Designing a minibinder against an Actinomycetes HTH arsR-type domain-containing protein

Target sequence: MLRTPTDETRLRILAWLKEPPAAADGVTADAVAERFSLPRPVAVTHLRLLEATGMLRTSRSAGRVRYHRDDVRIAEVARMFEKGW

Starting binder: MELSEKELEELAEAIKAGDDRRFEKAVEKIFDRHAKKMSKALKKVLARKFLAKLKEFRKEQGEEAILSNVEELVKSIARQLKKVIKEFEKKQ

In silico complex, binder last:
Amino acid sequence: MLRTPTDETRLRILAWLKEPPAAADGVTADAVAERFSLPRPVAVTHLRLLEATGMLRTSRSAGRVRYHRDDVRIAEVARMFEKGW
Amino acid sequence: MELSEKELEELAEAIKAGDDRRFEKAVEKIFDRHAKKMSKALKKVLARKFLAKLKEFRKEQGEEAILSNVEELVKSIARQLKKVIKEFEKKQ
Repeated sequence: MLRTPTDETRLRILAWLKEPPAAADGVTADAVAERFSLPRPVAVTHLRLLEATGMLRTSRSAGRVRYHRDDVRIAEVARMFEKGW
Repeated sequence: MELSEKELEELAEAIKAGDDRRFEKAVEKIFDRHAKKMSKALKKVLARKFLAKLKEFRKEQGEEAILSNVEELVKSIARQLKKVIKEFEKKQ
């Protein structure tokens, strides 16, 4: 039963991914590192934690991994509020 | 029926603040406006059930998930509120 502690950087990444063009295209680890002035390994760690908790998904495009908000999964999680009544 | 923007925002703010009493009051006010025939006692019982469900959801999903997705959670809460009010009206 592992829950990720609240992290301001991860919340900022998620907020950025709501905005175009990131919302449409996703982002690479390099883009996150540049945007938030992070060492690339730190950016990758944040992105992998967000993926592991179900908030991001990945795709491959032109040989690069891009991270997207997983809006389908996010909506599914929110709808769990409606279960068990 | 449809919840007003003000009602939805009050739910969102109570959730973001983690303010249980504010959340219960927001739910009770929604019942006051949209289910006027519902007894005061039933409104309080139902508001407590909505709070209990929110607390269970918060425990299962974690604060980071809630804070990043408050808008989707409020939509789910609103749908459940509409369902409860509709069921109450069917029994009148």

All structures here are modeled, and every effect on binding is a prediction drawn from them, not a measurement.

1. Binder Ser68, in helix 4, touches target Leu14 and makes a backbone hydrogen bond to Lys18. What does S68L do? Result: Predicted affinity increases, and this mutant becomes the parent, the design to beat. Leu68 contacts target Arg10, Leu11, Leu14, Leu50 and Met55, probably filling a hydrophobic pocket that serine cannot. Binder Glu71 also gains a salt bridge to target Lys18.

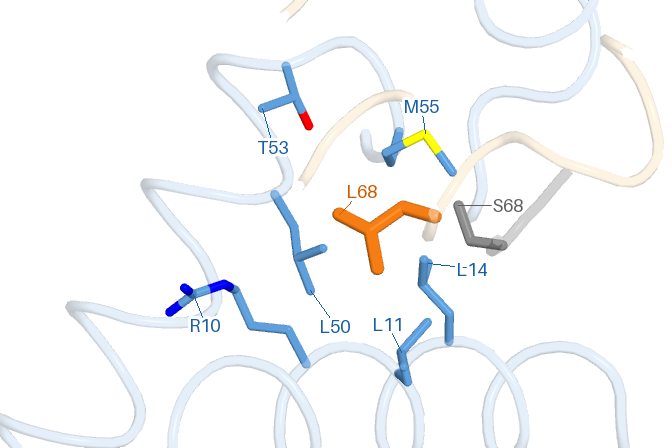
S68L, with the old side chain gray, the new one orange, and target residues including Leu11, Leu14, Leu50 and Met55 blue. Dashes in these pictures mark polar contacts in a single prediction; a bond that most other predictions lack is treated as absent in the text.

2. Binder Leu68 occupies that pocket. How does its isomer fare in L68I? Result: The mutant underperforms in silico. Ile68 keeps target Leu11, Leu14 and Met55 but loses Arg10 and Leu50, suggesting that branching near the backbone limits its reach.

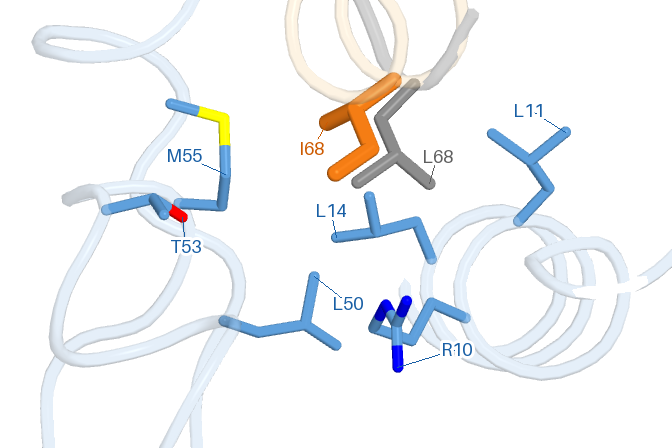
L68I beside target Arg10, Leu11, Leu14, Leu50 and Met55.

3. Binder Leu8, in helix 1, has no lasting target contact. Does L8K matter? Result: Predicted affinity decreases. Lys8 makes no lasting contact either. Some contacts shift elsewhere, with binder Leu68 losing target Arg10, but they do not clearly explain the decline.

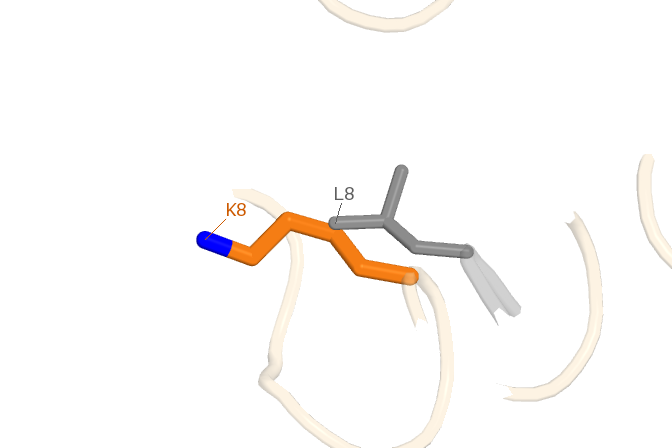
L8K, with no target residue near enough to draw.

4. Binder Glu64, in helix 4, forms a salt bridge with target Arg10 but lies near the like-charged Asp7. What follows from E64W? Result: It underperforms the parent in silico. Trp64 rests against target Asp7 and Leu11, the bridge disappears, and binder Leu68 loses target Arg10 and Leu50. The bulky ring may unseat the leucine.

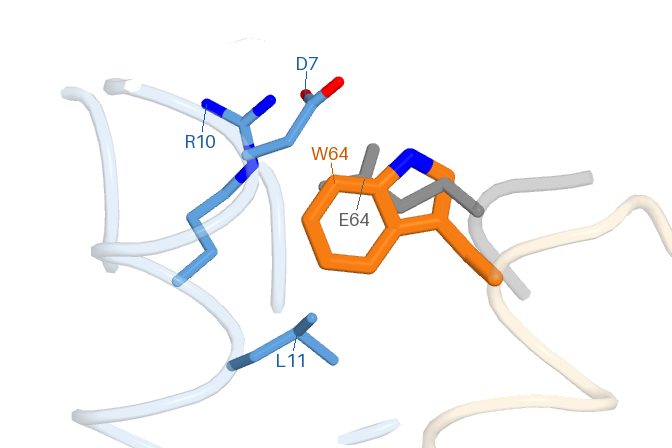
E64W with target Asp7, Arg10 and Leu11.

5. Binder Phe50 contacts target Phe81 and Trp85, Glu64 pairs with target Arg10, Leu67 grazes target Arg3 and Leu11, and Ile77 lies against target Phe81. How does F50L/E64A/L67D/I77E fare? Result: Predicted affinity falls sharply, and the model cannot place the binder reliably. Weakened hydrophobic packing around target Phe81 is plausible, but this mutant cannot single out a swap.

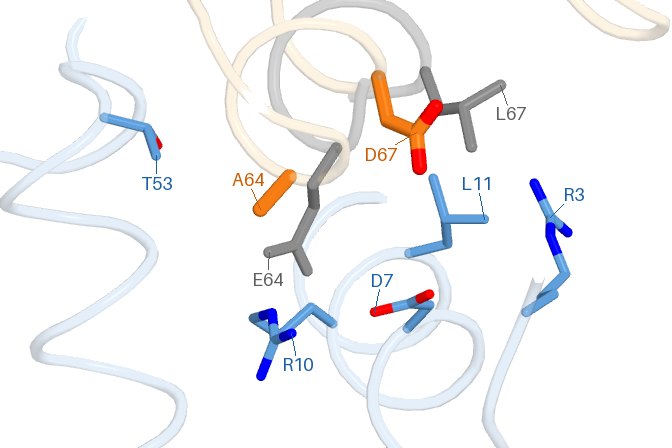
E64A and L67D overlaid on the parent's pose, near target Arg3, Asp7, Arg10 and Leu11.

6. Binder Ile77, in helix 4, lies against target Phe81. What is the effect of I77K alone? Result: The mutant underperforms badly in silico, with no dependable binding mode. A charged side chain probably suits this nonpolar contact poorly.

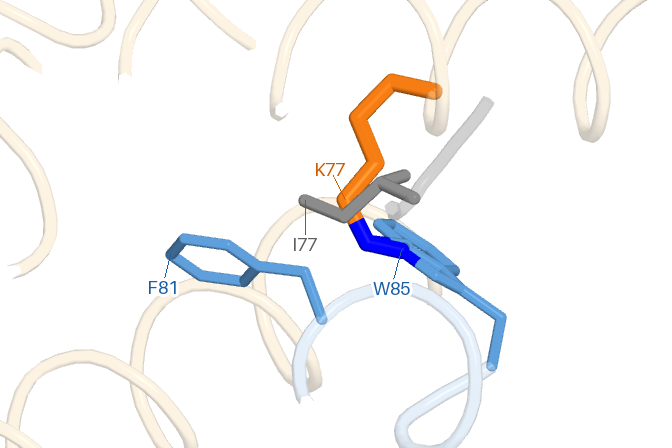
I77K next to target Phe81 and Trp85.

7. Binder Gln80, in helix 4, touches target Trp85. What happens with Q80K? Result: Predicted affinity goes down. Lys80 keeps that contact and even adds a hydrogen bond to the Trp85 backbone, so the contacts do not explain the loss.

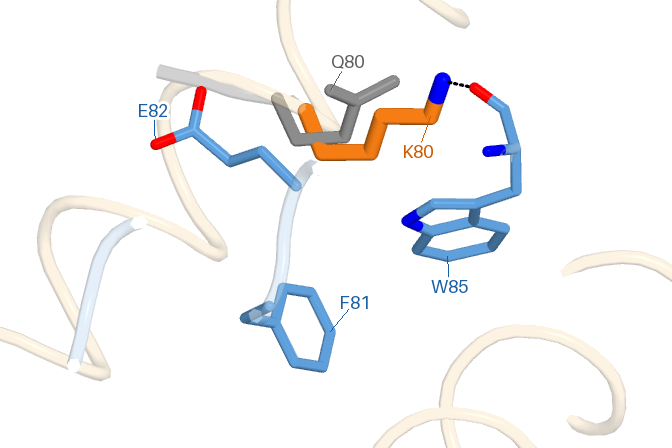
Q80K with target Phe81, Glu82 and Trp85.

8. Binder Gln61, in helix 3, only brushes target Val77 and Met80. How does Q61G compare? Result: Predicted affinity decreases steeply. Gly61 has no stable contact, and binder Leu68 loses target Arg10 and Leu50. Glycine may loosen the helix and disturb the positioning of helix 4.

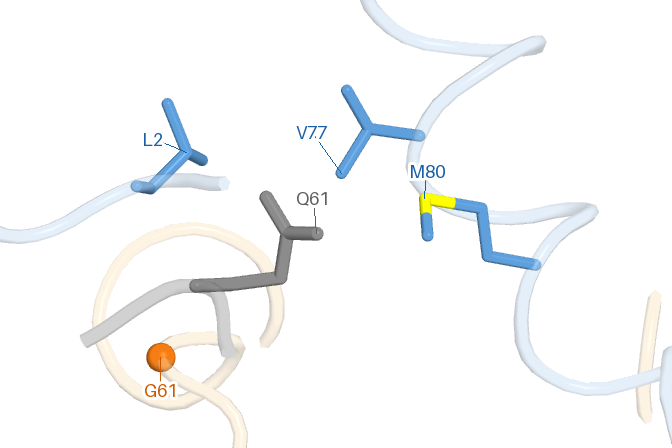
Q61G near target Leu2, Val77 and Met80.

9. Binder Leu68 contacts target Arg10, Leu11, Leu14, Leu50 and Met55. What does an aromatic ring do in L68F? Result: The mutant roughly matches the parent in silico and is not kept. In a shifted pose, Phe68 retains target Leu14 and Met55 and meets Leu17, Lys18, Leu56, Arg69 and Ile74. The new packing seems to offset what is lost.

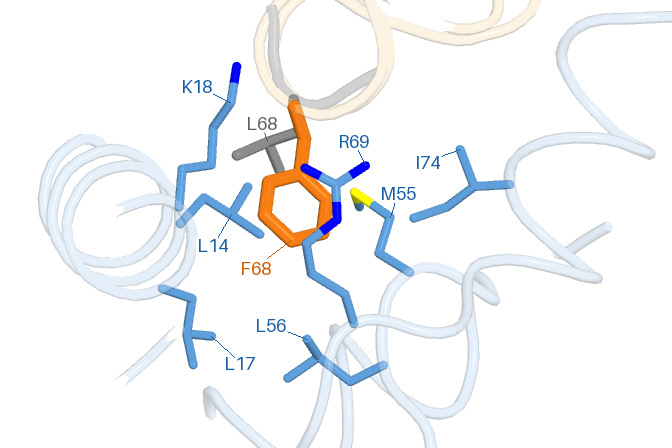
L68F, with the parent overlaid on the new pose, among target Leu14, Leu17, Met55, Leu56 and Ile74.

10. Binder Lys49, in helix 3, rests on target Trp85. What comes of K49I? Result: It underperforms by a wide margin in silico, leaving the binder's position uncertain. Lysine's long, flexible chain may lie along the ring in a way isoleucine cannot, though one contact hardly explains so large a loss.

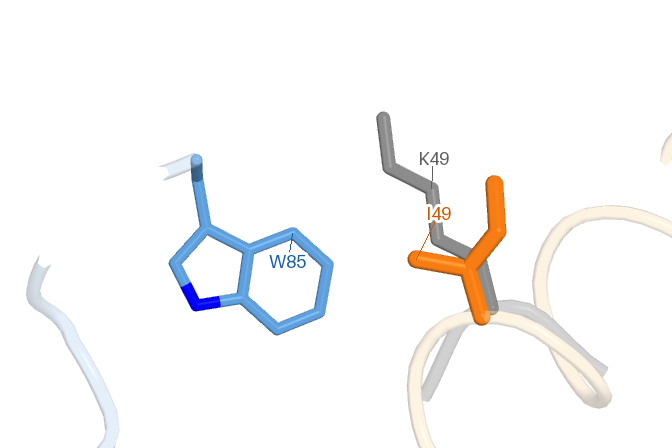
K49I overlaid on the parent's pose, beside target Trp85.

11. Binder Ile77 contacts target Phe81. How does a negative charge fare in I77E? Result: Predicted affinity drops heavily, and no reliable pose emerges. Both charges now do poorly, pointing to a need for a hydrophobic side chain. This swap alone could account for mutant 5.

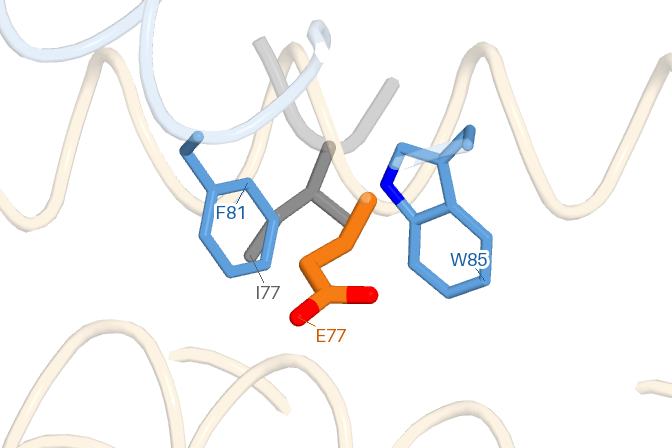
I77E next to target Phe81 and Trp85.

12. Binder Phe57, in helix 3, contacts target Val77, Met80 and Phe81. In helix 4, Glu63 and Ala65 have no lasting contacts, while Leu67 skims target Arg3 and Leu11. What does F57L/E63A/A65V/L67A do? Result: It far outperforms the parent in silico and replaces it. Leu57 keeps target Met80 and Phe81, Val65 reaches Thr53 and Val77, Ala67 meets Pro5 and Thr6, and Ala63 brushes Pro5. Binder Gln61 gains a hydrogen bond to target Arg73, and binder Lys16 touches target Leu11. Redistributing bulk may let the helices sit closer to the target, but no single swap can be credited.

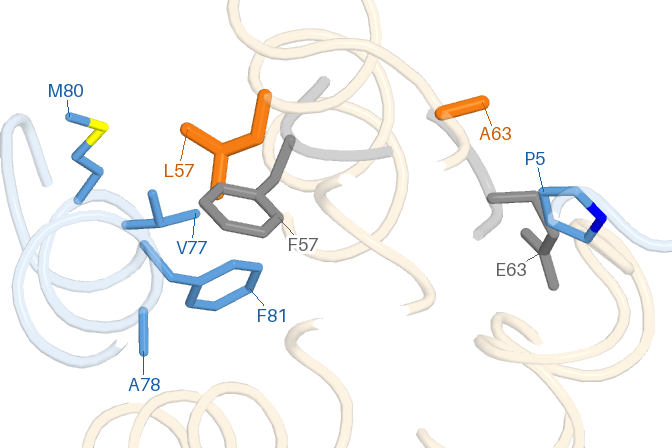
F57L and E63A with target Pro5, Val77, Met80 and Phe81.

13. Binder Asn69, in helix 4, touches target Ile74 and Val77. How does N69T fare? Result: Predicted affinity increases, making this the new parent. Thr69 keeps those contacts and adds target Met55, while binder Leu73 gains target Ala78. Threonine's methyl group probably suits this nonpolar patch better than an amide does.

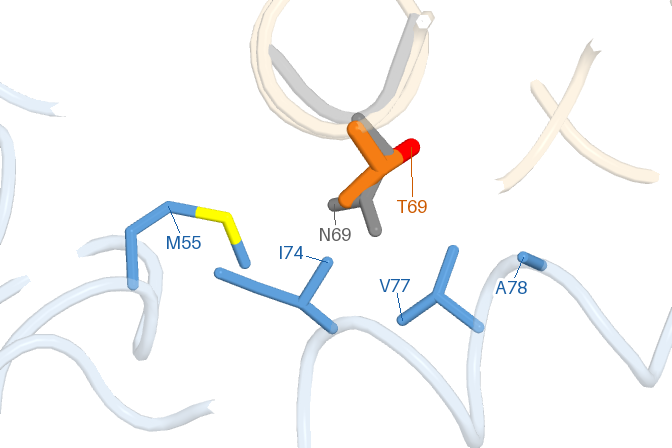
N69T with target Met55, Ile74, Val77 and Ala78.

14. Binder Arg79, in helix 4, forms a salt bridge with target Glu82. What does reversing the charge with R79E do? Result: Predicted affinity is about unchanged, and the parent stays. Glu79 has no lasting contact, so the bridge appears to contribute little.

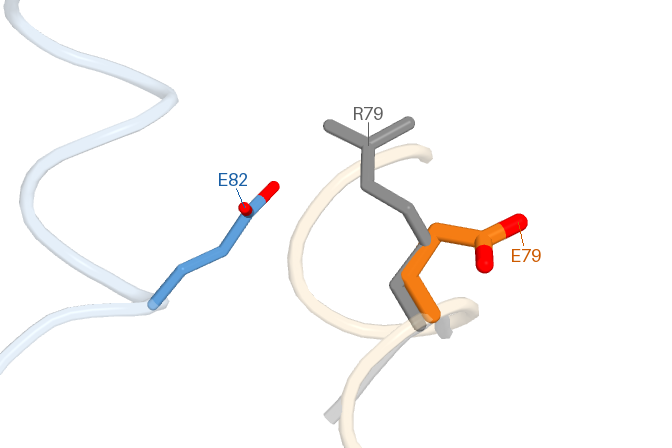
R79E near target Glu82.

15. Binder Leu8 still has no lasting target contact. How does L8K behave in the current parent? Result: The mutant ties in silico and is set aside. Lys8 again stays clear of the target, so its earlier cost may have depended on the rest of that design.

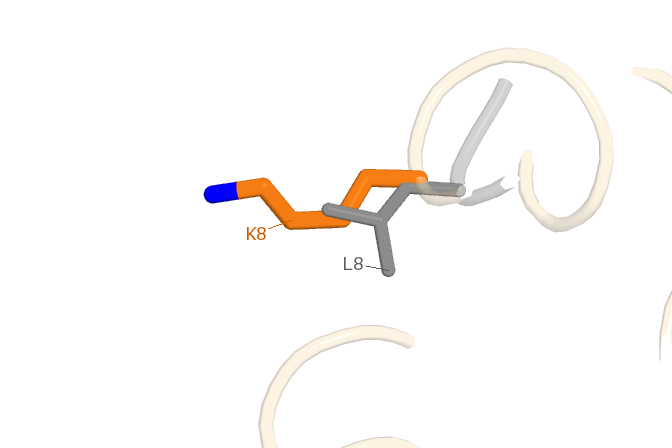
L8K, with no target residue close enough to show.

16. Binder Glu64 now hydrogen-bonds to target Thr6 while pairing with Arg10. What is the effect of E64N? Result: Predicted affinity holds about level, and Glu64 remains. Asn64 loses both interactions and only grazes target Pro5 and Thr53. The bridge looks dispensable here, which favors bulk as the trouble with tryptophan.

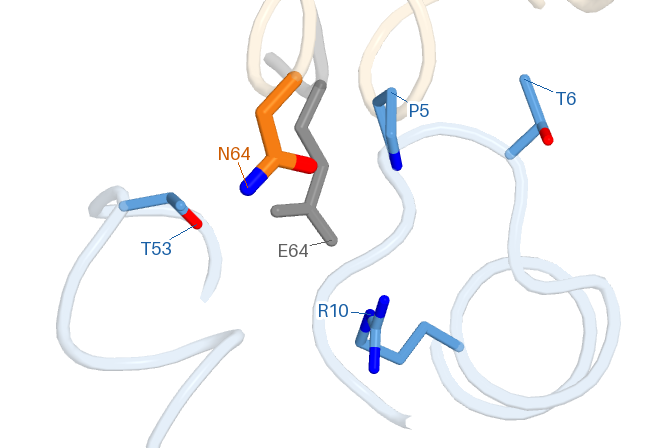
E64N with target Pro5, Thr6, Arg10 and Thr53.

17. Binder Lys53 contacts target Phe81 and Trp85 and hydrogen-bonds to the Lys83 backbone, while binder Leu54 brushes Phe81. Binder Thr69 meets target Met55, Ile74 and Val77, and binder Ser76 hydrogen-bonds to target Glu82 and the Ala78 backbone. What happens with K53Y/L54F/T69W/S76H? Result: The mutant underperforms severely in silico, with no trustworthy pose. The added rings may crowd the interface and break hydrogen bonds, but their effects cannot be separated.

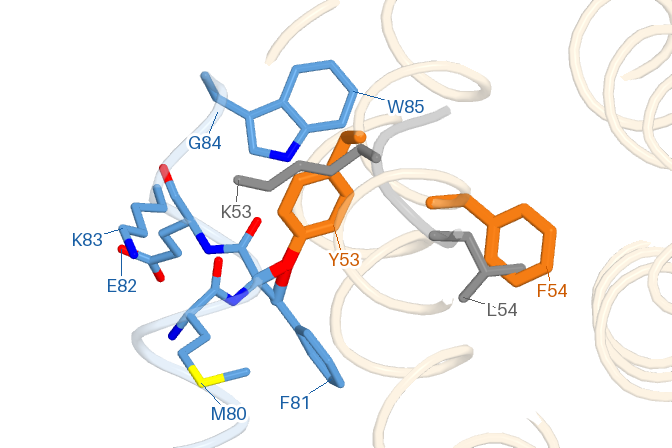
K53Y and L54F near target Met80, Phe81, Lys83 and Trp85.

18. Binder Ala63 skims target Pro5, and binder Leu68 fills its pocket. Binder Leu73 contacts target Ala78 and Phe81, and binder Gln80 touches Phe81 and Trp85. How does A63E/L68Y/L73M/Q80H compare? Result: It performs about evenly in silico and is not adopted. Tyr68 keeps the pocket, adding target Thr53 and a hydrogen bond to Arg10. Met73 adds target Val77, His80 loses Phe81, and Glu63 grazes Thr6. Binder Glu64 loses its links to target Thr6 and Arg10, so gains and losses may cancel.

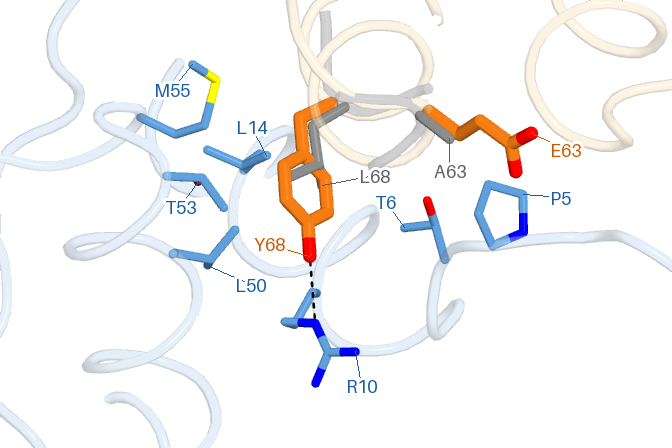
L68Y and A63E with target Pro5, Thr6, Arg10, Leu14, Leu50 and Met55.

19. Binder Arg79 pairs with target Glu82. What does keeping the charge with R79K do? Result: Predicted affinity stays much the same, and the parent is retained. Lys79 preserves the salt bridge. Since glutamate does about as well, this position seems indifferent to charge.

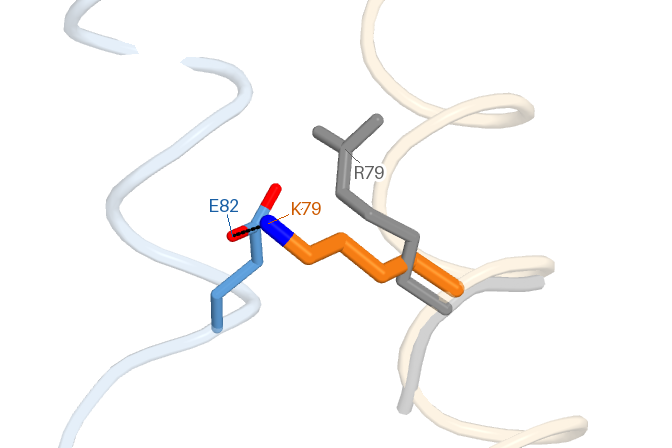
R79K near target Glu82.

The best design overall is mutant 13, which carries F57L/E63A/A65V/L67A/S68L/N69T and far outperforms the starting binder in silico.

Final binder: MELSEKELEELAEAIKAGDDRRFEKAVEKIFDRHAKKMSKALKKVLARKFLAKLKELRKEQGAEVIALTVEELVKSIARQLKKVIKEFEKKQ

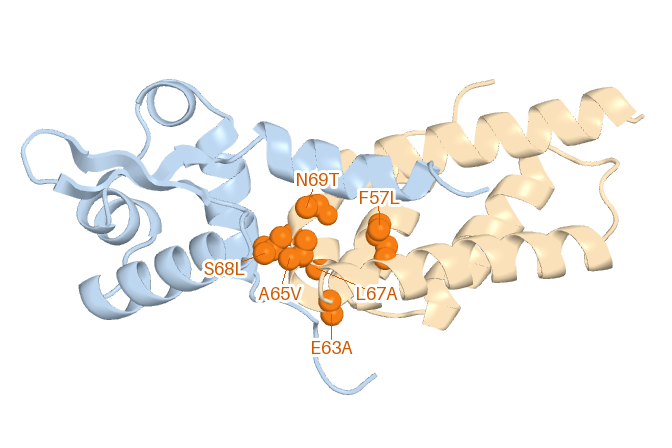
The final complex, with the target pale blue, the binder pale orange and the side chains changed from the start as orange spheres.

The predictions favor a binder that covers two hydrophobic areas of this target. The pocket around target Leu11, Leu14, Leu50 and Met55 wants a hydrophobic side chain with reach at binder position 68: leucine serves, phenylalanine is comparable, and serine and isoleucine fall short. Beside it, threonine is favored over asparagine at binder position 69. The other area, around target Phe81 and Trp85, is covered by binder Phe50, Lys53, Leu57, Leu73, Ile77 and Gln80, with position 77 apparently needing to stay nonpolar. Binder Leu57, Ala63, Val65 and Ala67 are favored as a set.

The salt bridges from binder positions 64 and 79 look optional. In the binder, the predictions argue against charge at 77, glycine at 61, tryptophan at 64, isoleucine in place of Lys49, lysine at 80, and rings introduced together at 53, 54, 69 and 76.